Biochemist: Which surface of the target does the binder cover?

Structural biologist: A mostly helical patch, with adjoining loops, on a STAS/SEC14 domain-containing protein from Thalassotalea litorea. The binder is a nanobody. All structures and binding effects here are inferred by computation, not observed.

Biochemist: The target sequence is: MESIKSNNAIYELHENYVIAKYFEGSDPGLQEAIFIYRFLAEKYTSDFGWISDRVNSYSSHPEFIHNLLEDFSNFKCIAWVTYKDSLKTRISPLPGFLPKRIKTSSFHSLPEAVAWTQTILSKSSD

The starting nanobody is: DVQLVESGGGVVQPGGSLRLSCVASGYTGEILVMGWYRQAPGKEREKVAHIIIGGRTFYADSAKGRFTISRDESKNTVYLQMNSLRPEDTAAYYCRARISDTFESYWGQGTLVTVSS

This is the structural model for those sequences.
């Protein structure tokens, strides 16, 4: 597992999924997308997933993810990890930005998100 | 001042071949992706093939097995080799690139491909 750090996040690059751990108050935008794009292009030669681990942030960043996804046809799924609190459950992804082929789900723990991601990636295309 | 200039379109018989070229200029930074889209009369524009930084290629189902995308990085040029052409391949073909300095898509003016007997 390789780990890289930007001003906005720590990215853990696993064999077939990436975990993005955003810093408190982060606001990833265009430069963040360019930063991570190159690493994804180099590392992921087969199907892969994205896990947004929001341990320190509640922002969804849908524009960032949309821009990243459109050039990677091997990008298959997004898991959102949010930590349970009644006020925090109001933060949700914007599914209208994502192609129908991308599977999405939300979780309250990282182990659940990883297990789900591996399940999605183990399925063959129908 | 980013410019994408396509060439290589024309009229060809069914079963024939054409090679499209697209030259990128006037950009700052790196080209993250280059690719080809097409639009037939009365239809929406559709992706045909693209190649991302690092060289990995992606193809639409309609292009697999017949079309090959490649890139000459020394000339900032992407090619689309189109073999076994069919009348349904008749369209305007457009080059697209995404540039690292803006992360925006830029489009060429298009080159016309006509497949008819």
């Amino acid at each position: 597992m390789e780990s890289i750090k930007s001003n906005n996040a720590i990215y853990e690059l696993h064999e077939n999924y990436v975990i993005a751990k955003y810093f408190e108050g982060s606001d990833p935008g265009l430069q963040e997308a360019i930063f991570i794009y190159r690493f994804l292009a180099e590392k992921y030669t087969s199907d892969f997933g994205w896990i947004s681990d929001r341990v320190n942030s509640y922002s969804s960043h849908p524009e960032f993810i949309h821009n990243l996804l459109e050039d990677f046809s091997n990008f298959k799924c997004i898991a959102w990890v949010t930590y349970k609190d009644s006020l925090k459950t109001r933060i949700s992804p914007l599914p209208g930005f994502l192609p129908k082929r991308i599977k999405t789900s939300s979780f309250h723990s990282l182990p659940e998100a990883v297990a789900w991601t591996q399940t999605i990636l183990s399925k063959s295309s129908d | 001042d980013v410019q994408l200039v396509e060439s290589g379109g024309g009229v060809v018989q069914p079963g024939g071949s054409l090679r499209l070229s697209c030259v990128a200029s006037g950009y700052t930074g790196e080209i993250l992706v280059m690719g080809w889209y097409r639009q037939a009369p009365g239809k929406e524009r559709e992706k045909v093939a693209h190649i991302i930084i690092g060289g990995r290629t992606f193809y639409a189902d309609s292009a697999k097995g017949r079309f090959t995308i490649s890139r000459d990085e020394s000339k900032n040029t992407v090619y689309l080799q189109m073999n076994s052409l069919r009348p349904e391949d008749t369209a305007a073909y457009y080059c697209r690139a995404r540039i690292s300095d803006t992360f925006e898509s830029y489009w060429g003016q298009g080159t016309l491909v006509t497949v008819s007997s």

Numbering is sequential along each chain, with no antibody scheme, and the parent is the best design so far.

The first trial is p.Ile53Gln in CDR2, where isoleucine rests against target Tyr37. Would swapping the parent for this variant improve our hit?

Structural biologist: No, a predicted setback. Glutamine finds no lasting contact, probably because its polar amide suits the aromatic ring less than a hydrocarbon does.

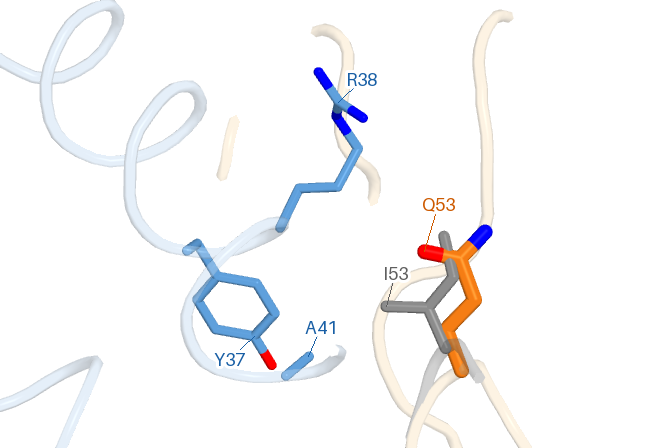
Binder p.Ile53Gln near target Tyr37, Arg38 and Ala41, with the old side chain gray, the new one orange and target residues blue. Dashes in these pictures mark polar contacts in a single prediction; the text counts only contacts that most of the models share.

Biochemist: Binder Phe58, also in CDR2, lies against target loop residues Ser73 and Asn74. Does p.Phe58Ser improve binding?

Structural biologist: No, a predicted regression. Serine only grazes Ser73, although binder Ile52 gains contact with target Asp71. Serine is probably too small to cover the loop.

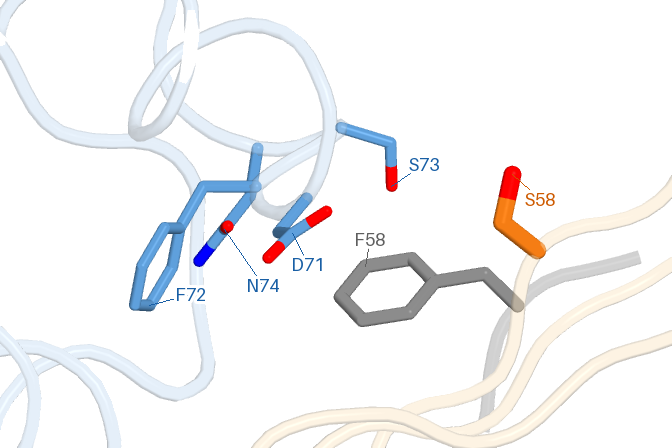
Binder p.Phe58Ser beside target Asp71, Phe72, Ser73 and Asn74.

Biochemist: In CDR3, Ser105 just brushes target Glu70. Is p.Ser105Gln favourable or unfavourable?

Structural biologist: Favourable, as modelled, so it joins the parent. Glutamine could reach further toward the carboxylate, but its contact remains marginal and doesn't explain the gain.

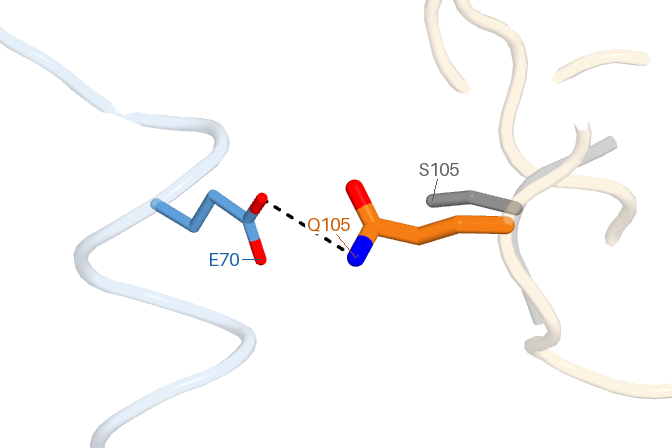
Binder p.Ser105Gln beside target Glu70.

Biochemist: Next come p.Ile53Leu, p.Arg96Gly and p.Arg98Gln together. Ile53 meets target Tyr37, both CDR3 arginines form salt bridges with target Glu70 and Asp71, and Arg98 hydrogen-bonds to target Asn67. What happens to predicted affinity?

Structural biologist: It falls steeply, and the binder has no reliable placement. Removing the positive charges facing that acidic pair is a plausible cause, but the mutations can't be separated.

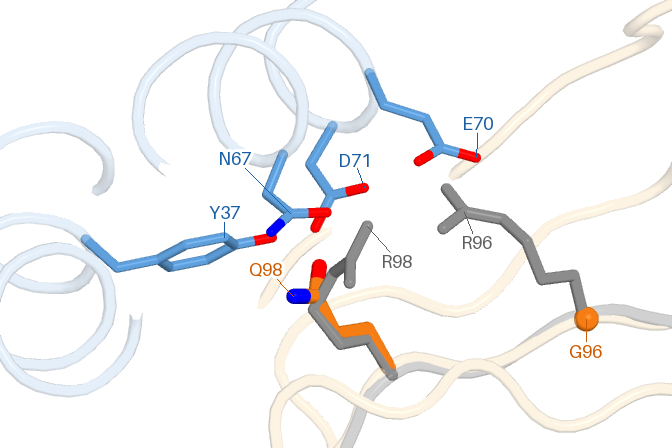
Binder p.Arg98Gln and p.Arg96Gly, laid onto the parent's pose, with target Tyr37, Asn67, Glu70 and Asp71.

Biochemist: Would p.Phe58Ile, replacing the ring against target Ser73 and Asn74, improve our hit?

Structural biologist: No, a large predicted setback. Isoleucine only skims target Asp71 and Ser73. Binder His50 loses its contact with Asp71, including a backbone hydrogen bond, and binder Ile52 leaves target Ala41. Hydrophobicity alone seems insufficient, and the branched shape may unsettle its neighbours.

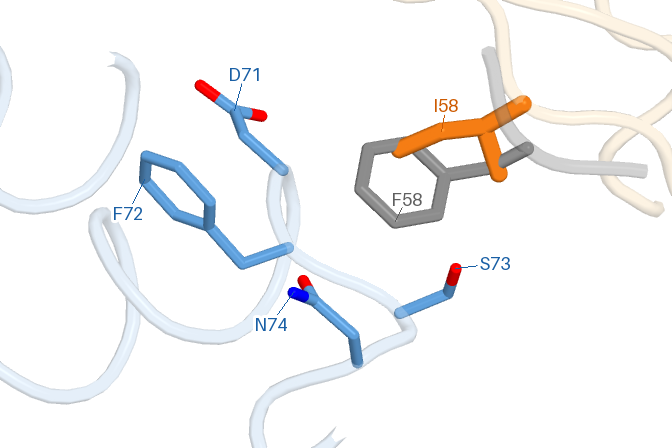
Binder p.Phe58Ile beside target Asp71, Phe72, Ser73 and Asn74.

Biochemist: Now take p.Thr57Lys in CDR2 with p.Asp101Ser and p.Gln105Asn in CDR3. Thr57 and Asp101 have no persistent target contact, and Gln105 grazes target Glu70. Is this variant an improvement?

Structural biologist: No, a computed regression. Those positions touch the target as little as before, while binder Arg98 stops packing against target Asp71. That offers no clear explanation and singles out no mutation.

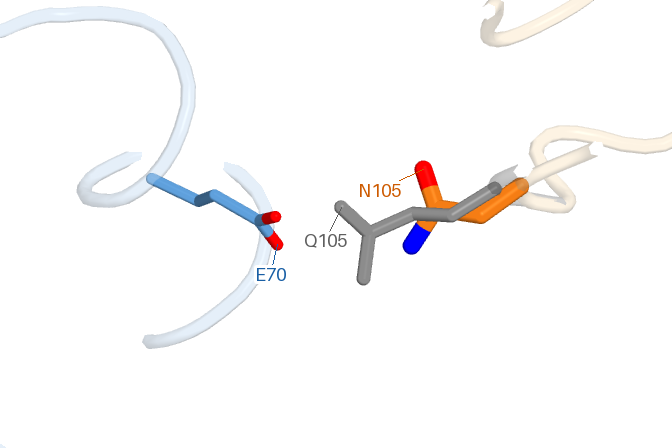
Binder p.Gln105Asn beside target Glu70.

Biochemist: Is p.Arg96Ser favourable or unfavourable, given this arginine's salt bridges to target Glu70 and Asp71?

Structural biologist: Unfavourable, in the prediction. Serine holds no target contact. Framework Lys47 picks up a salt bridge to Glu70, and binder Arg56 shifts its hydrogen bonding from the backbone of target Thr45 to that of Ala41 and Tyr44. Apparently neither makes up for losing a long, positive side chain at the acidic pair.

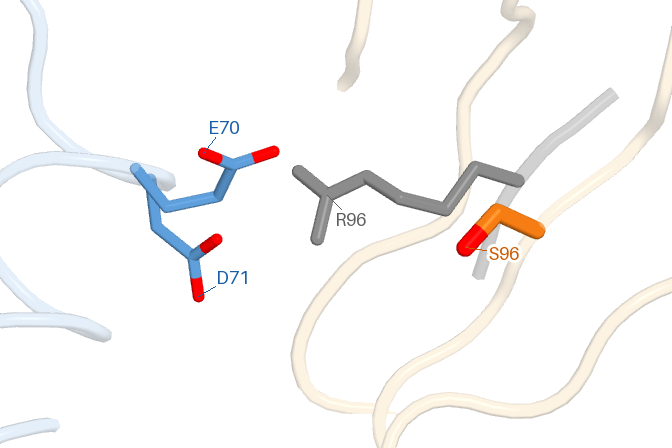
Binder p.Arg96Ser beside target Glu70 and Asp71.

Biochemist: Consider p.Arg96Leu, p.Phe103Leu and p.Gln105Asn, all in CDR3. Arg96 pairs with the target's acids, Gln105 brushes Glu70, and Phe103 nestles among target Leu30, Ala33, Ile34, Tyr37 and Asn67. How does predicted affinity change?

Structural biologist: It drops sharply, with no convincing bound arrangement. Losing charge pairing and aromatic bulk together may be responsible, though each mutation's share is unknown.

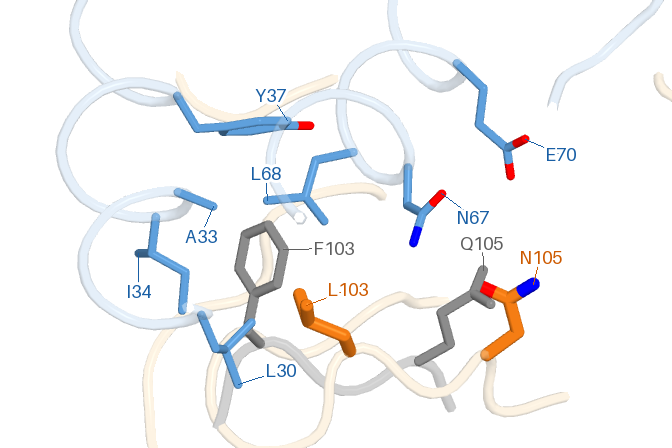
Binder p.Phe103Leu and p.Gln105Asn near target Leu30, Ala33, Ile34, Tyr37, Asn67 and Glu70.

Biochemist: Would p.Phe58His, putting a different ring against target Ser73 and Asn74, improve our hit?

Structural biologist: No, a modelled setback. Histidine keeps Ser73 but loses Asn74. Like serine and isoleucine, it covers less of the loop, which suggests that phenylalanine's broad, flat face matters.

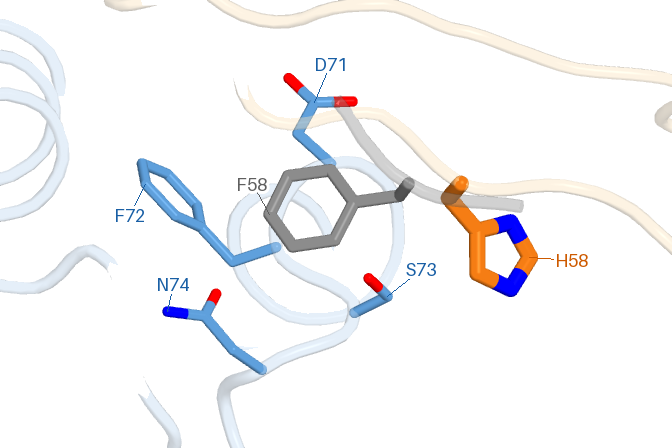
Binder p.Phe58His beside target Asp71, Phe72, Ser73 and Asn74.

Biochemist: Does p.Phe103His alone improve binding? That phenylalanine occupies the patch around target Leu30, Ile34 and Tyr37.

Structural biologist: No, a severe predicted regression, leaving the binder's position uncertain. This largely nonpolar patch probably accommodates a smaller, polar ring poorly.

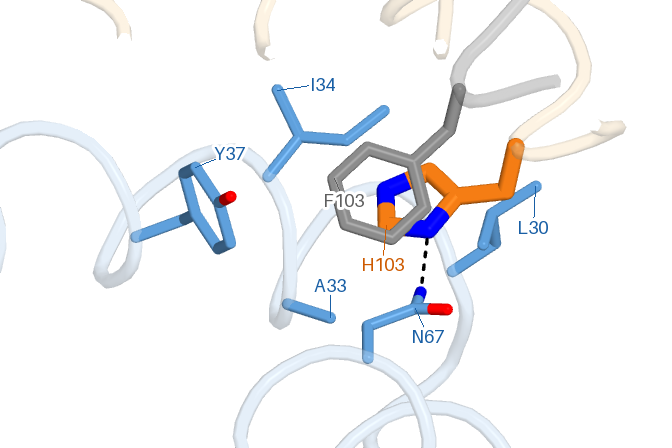
Binder p.Phe103His with target Leu30, Ala33, Ile34, Tyr37 and Asn67.

Biochemist: In CDR2, the parent's Arg56 leans on target Thr45 and hydrogen-bonds to its backbone. Is p.Arg56Thr favourable or unfavourable?

Structural biologist: Favourable, by prediction, and it is carried forward alongside Gln105. Threonine touches Thr45 only lightly, and binder Arg98 loses its packing against target Asp71, so the contacts don't account for it. Perhaps holding a flexible arginine there costs more than it returns.

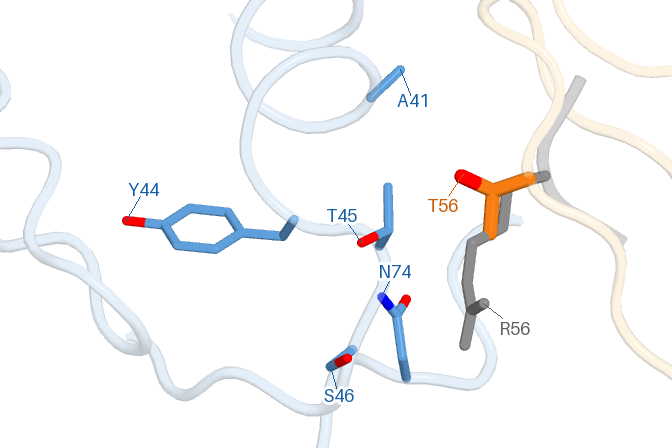
Binder p.Arg56Thr near target Ala41, Tyr44, Thr45, Ser46 and Asn74.

Biochemist: Binder Val33 in CDR1 sits against target Asp71. What does p.Val33Leu do to predicted affinity?

Structural biologist: It holds about steady, so the parent stays. Leucine keeps that contact. Binder Phe58 gains target Phe72, Arg98 packs against Asp71 again, and Gln105 hydrogen-bonds to Glu70, while His50 loses its packing against Asp71. The position seems to tolerate extra bulk.

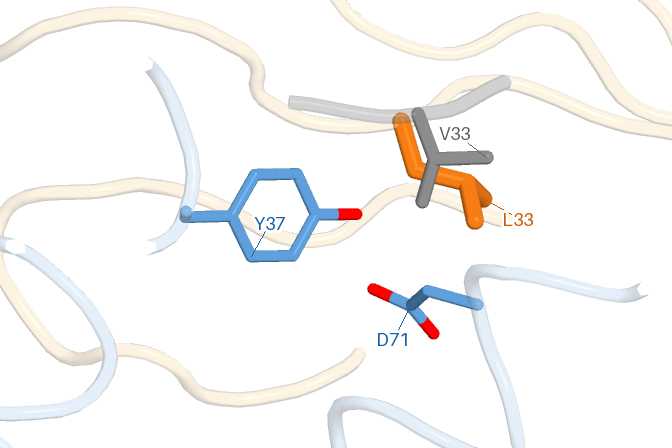
Binder p.Val33Leu beside target Tyr37 and Asp71.

Biochemist: Next are p.Leu32Ile, p.Arg96Tyr and p.Phe103Leu. Leu32 in CDR1 contacts target Tyr37, Arg96 bridges to Glu70 and Asp71, and Phe103 fills the nonpolar patch. Would this swap improve our hit?

Structural biologist: No, a major predicted setback, with no trustworthy docking. Tyrosine cannot supply arginine's charge, and leucine may underfill the patch. The effect of p.Leu32Ile itself is unknown.

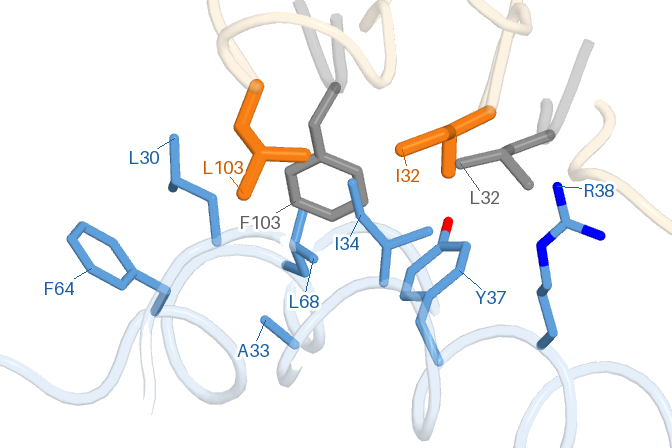
Binder p.Phe103Leu and p.Leu32Ile near target Leu30, Ala33, Ile34, Tyr37 and Arg38.

Biochemist: What about p.His50Arg, p.Arg96Lys and p.Phe103Thr? His50 in CDR2 touches target Asp71 and hydrogen-bonds to its backbone, Arg96 pairs with the acids, and Phe103 covers the patch around target Ile34. Is that an improvement?

Structural biologist: No, a large computed regression, and the binding geometry is unresolved. Losing the ring at 103 could suffice, judging by histidine there, so this doesn't show whether lysine can replace Arg96.

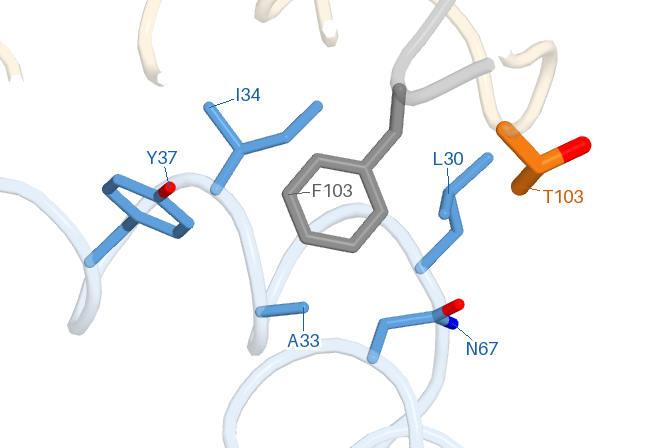
Binder p.Phe103Thr, laid onto the parent's pose, with target Leu30, Ala33, Ile34, Tyr37 and Asn67.

Biochemist: Take p.Gly29Ser and p.Val33Met in CDR1 with p.Thr57Pro in CDR2. Val33 contacts target Asp71, while Gly29 and Thr57 make no regular contact. Favourable or unfavourable?

Structural biologist: Favourable, as predicted, and all are kept. Met33 still meets Asp71, and Ser29 and Pro57 stay off the target. Binder Arg98 gains packing against Asp71 but loses it against Asn67, and Gln105 hydrogen-bonds to Glu70. Arg96 loses its salt bridge to Asp71, and Phe103 leaves target Ala33. Both gains also appear in the neutral Leu33 variant, so they hardly explain the result. Serine and proline might stiffen the loops, but no mutation can be credited individually.

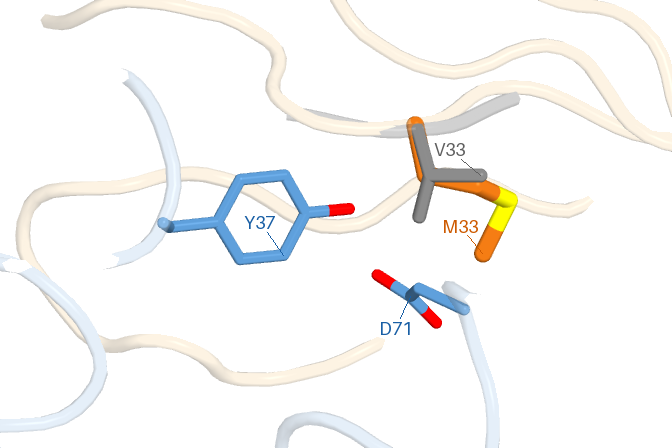
Binder p.Val33Met beside target Tyr37 and Asp71.

Biochemist: Which design is best overall?

Structural biologist: That one, carrying p.Gly29Ser, p.Val33Met, p.Arg56Thr, p.Thr57Pro and p.Ser105Gln. It is predicted to bind far better than the start, with a confidently modelled interface.

Its sequence is: DVQLVESGGGVVQPGGSLRLSCVASGYTSEILMMGWYRQAPGKEREKVAHIIIGGTPFYADSAKGRFTISRDESKNTVYLQMNSLRPEDTAAYYCRARISDTFEQYWGQGTLVTVSS

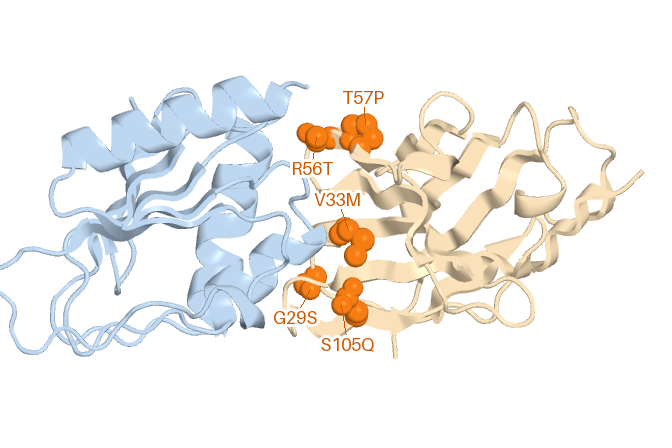
The whole final complex, with the target pale blue, the binder pale orange and side chains that differ from the start as orange spheres.

Biochemist: So what does this target want from a binder?

Structural biologist: The predictions favour phenylalanine at binder position 103, against target Leu30, Ile34, Tyr37 and Asn67, and at 58, across Ser73 and Asn74. They favour a hydrophobic residue at 53 beside Tyr37, and positive charge facing Glu70 and Asp71, supplied by Arg96 and Arg98, though only Arg96 is tested alone.

Other modelled contacts support these without being individually tested. Binder Glu30 pairs with target Arg38, Leu32 meets Tyr37, His50 hydrogen-bonds to the Asp71 backbone, and Ile52 contacts Ala41, Asp71 and Phe72.

The predicted gains come from around this core: glutamine at 105, threonine at 56, and Ser29, Met33 and Pro57 as a set. The predictions argue against shrinking either phenylalanine, even to histidine, making position 53 polar, or removing the charge at 96.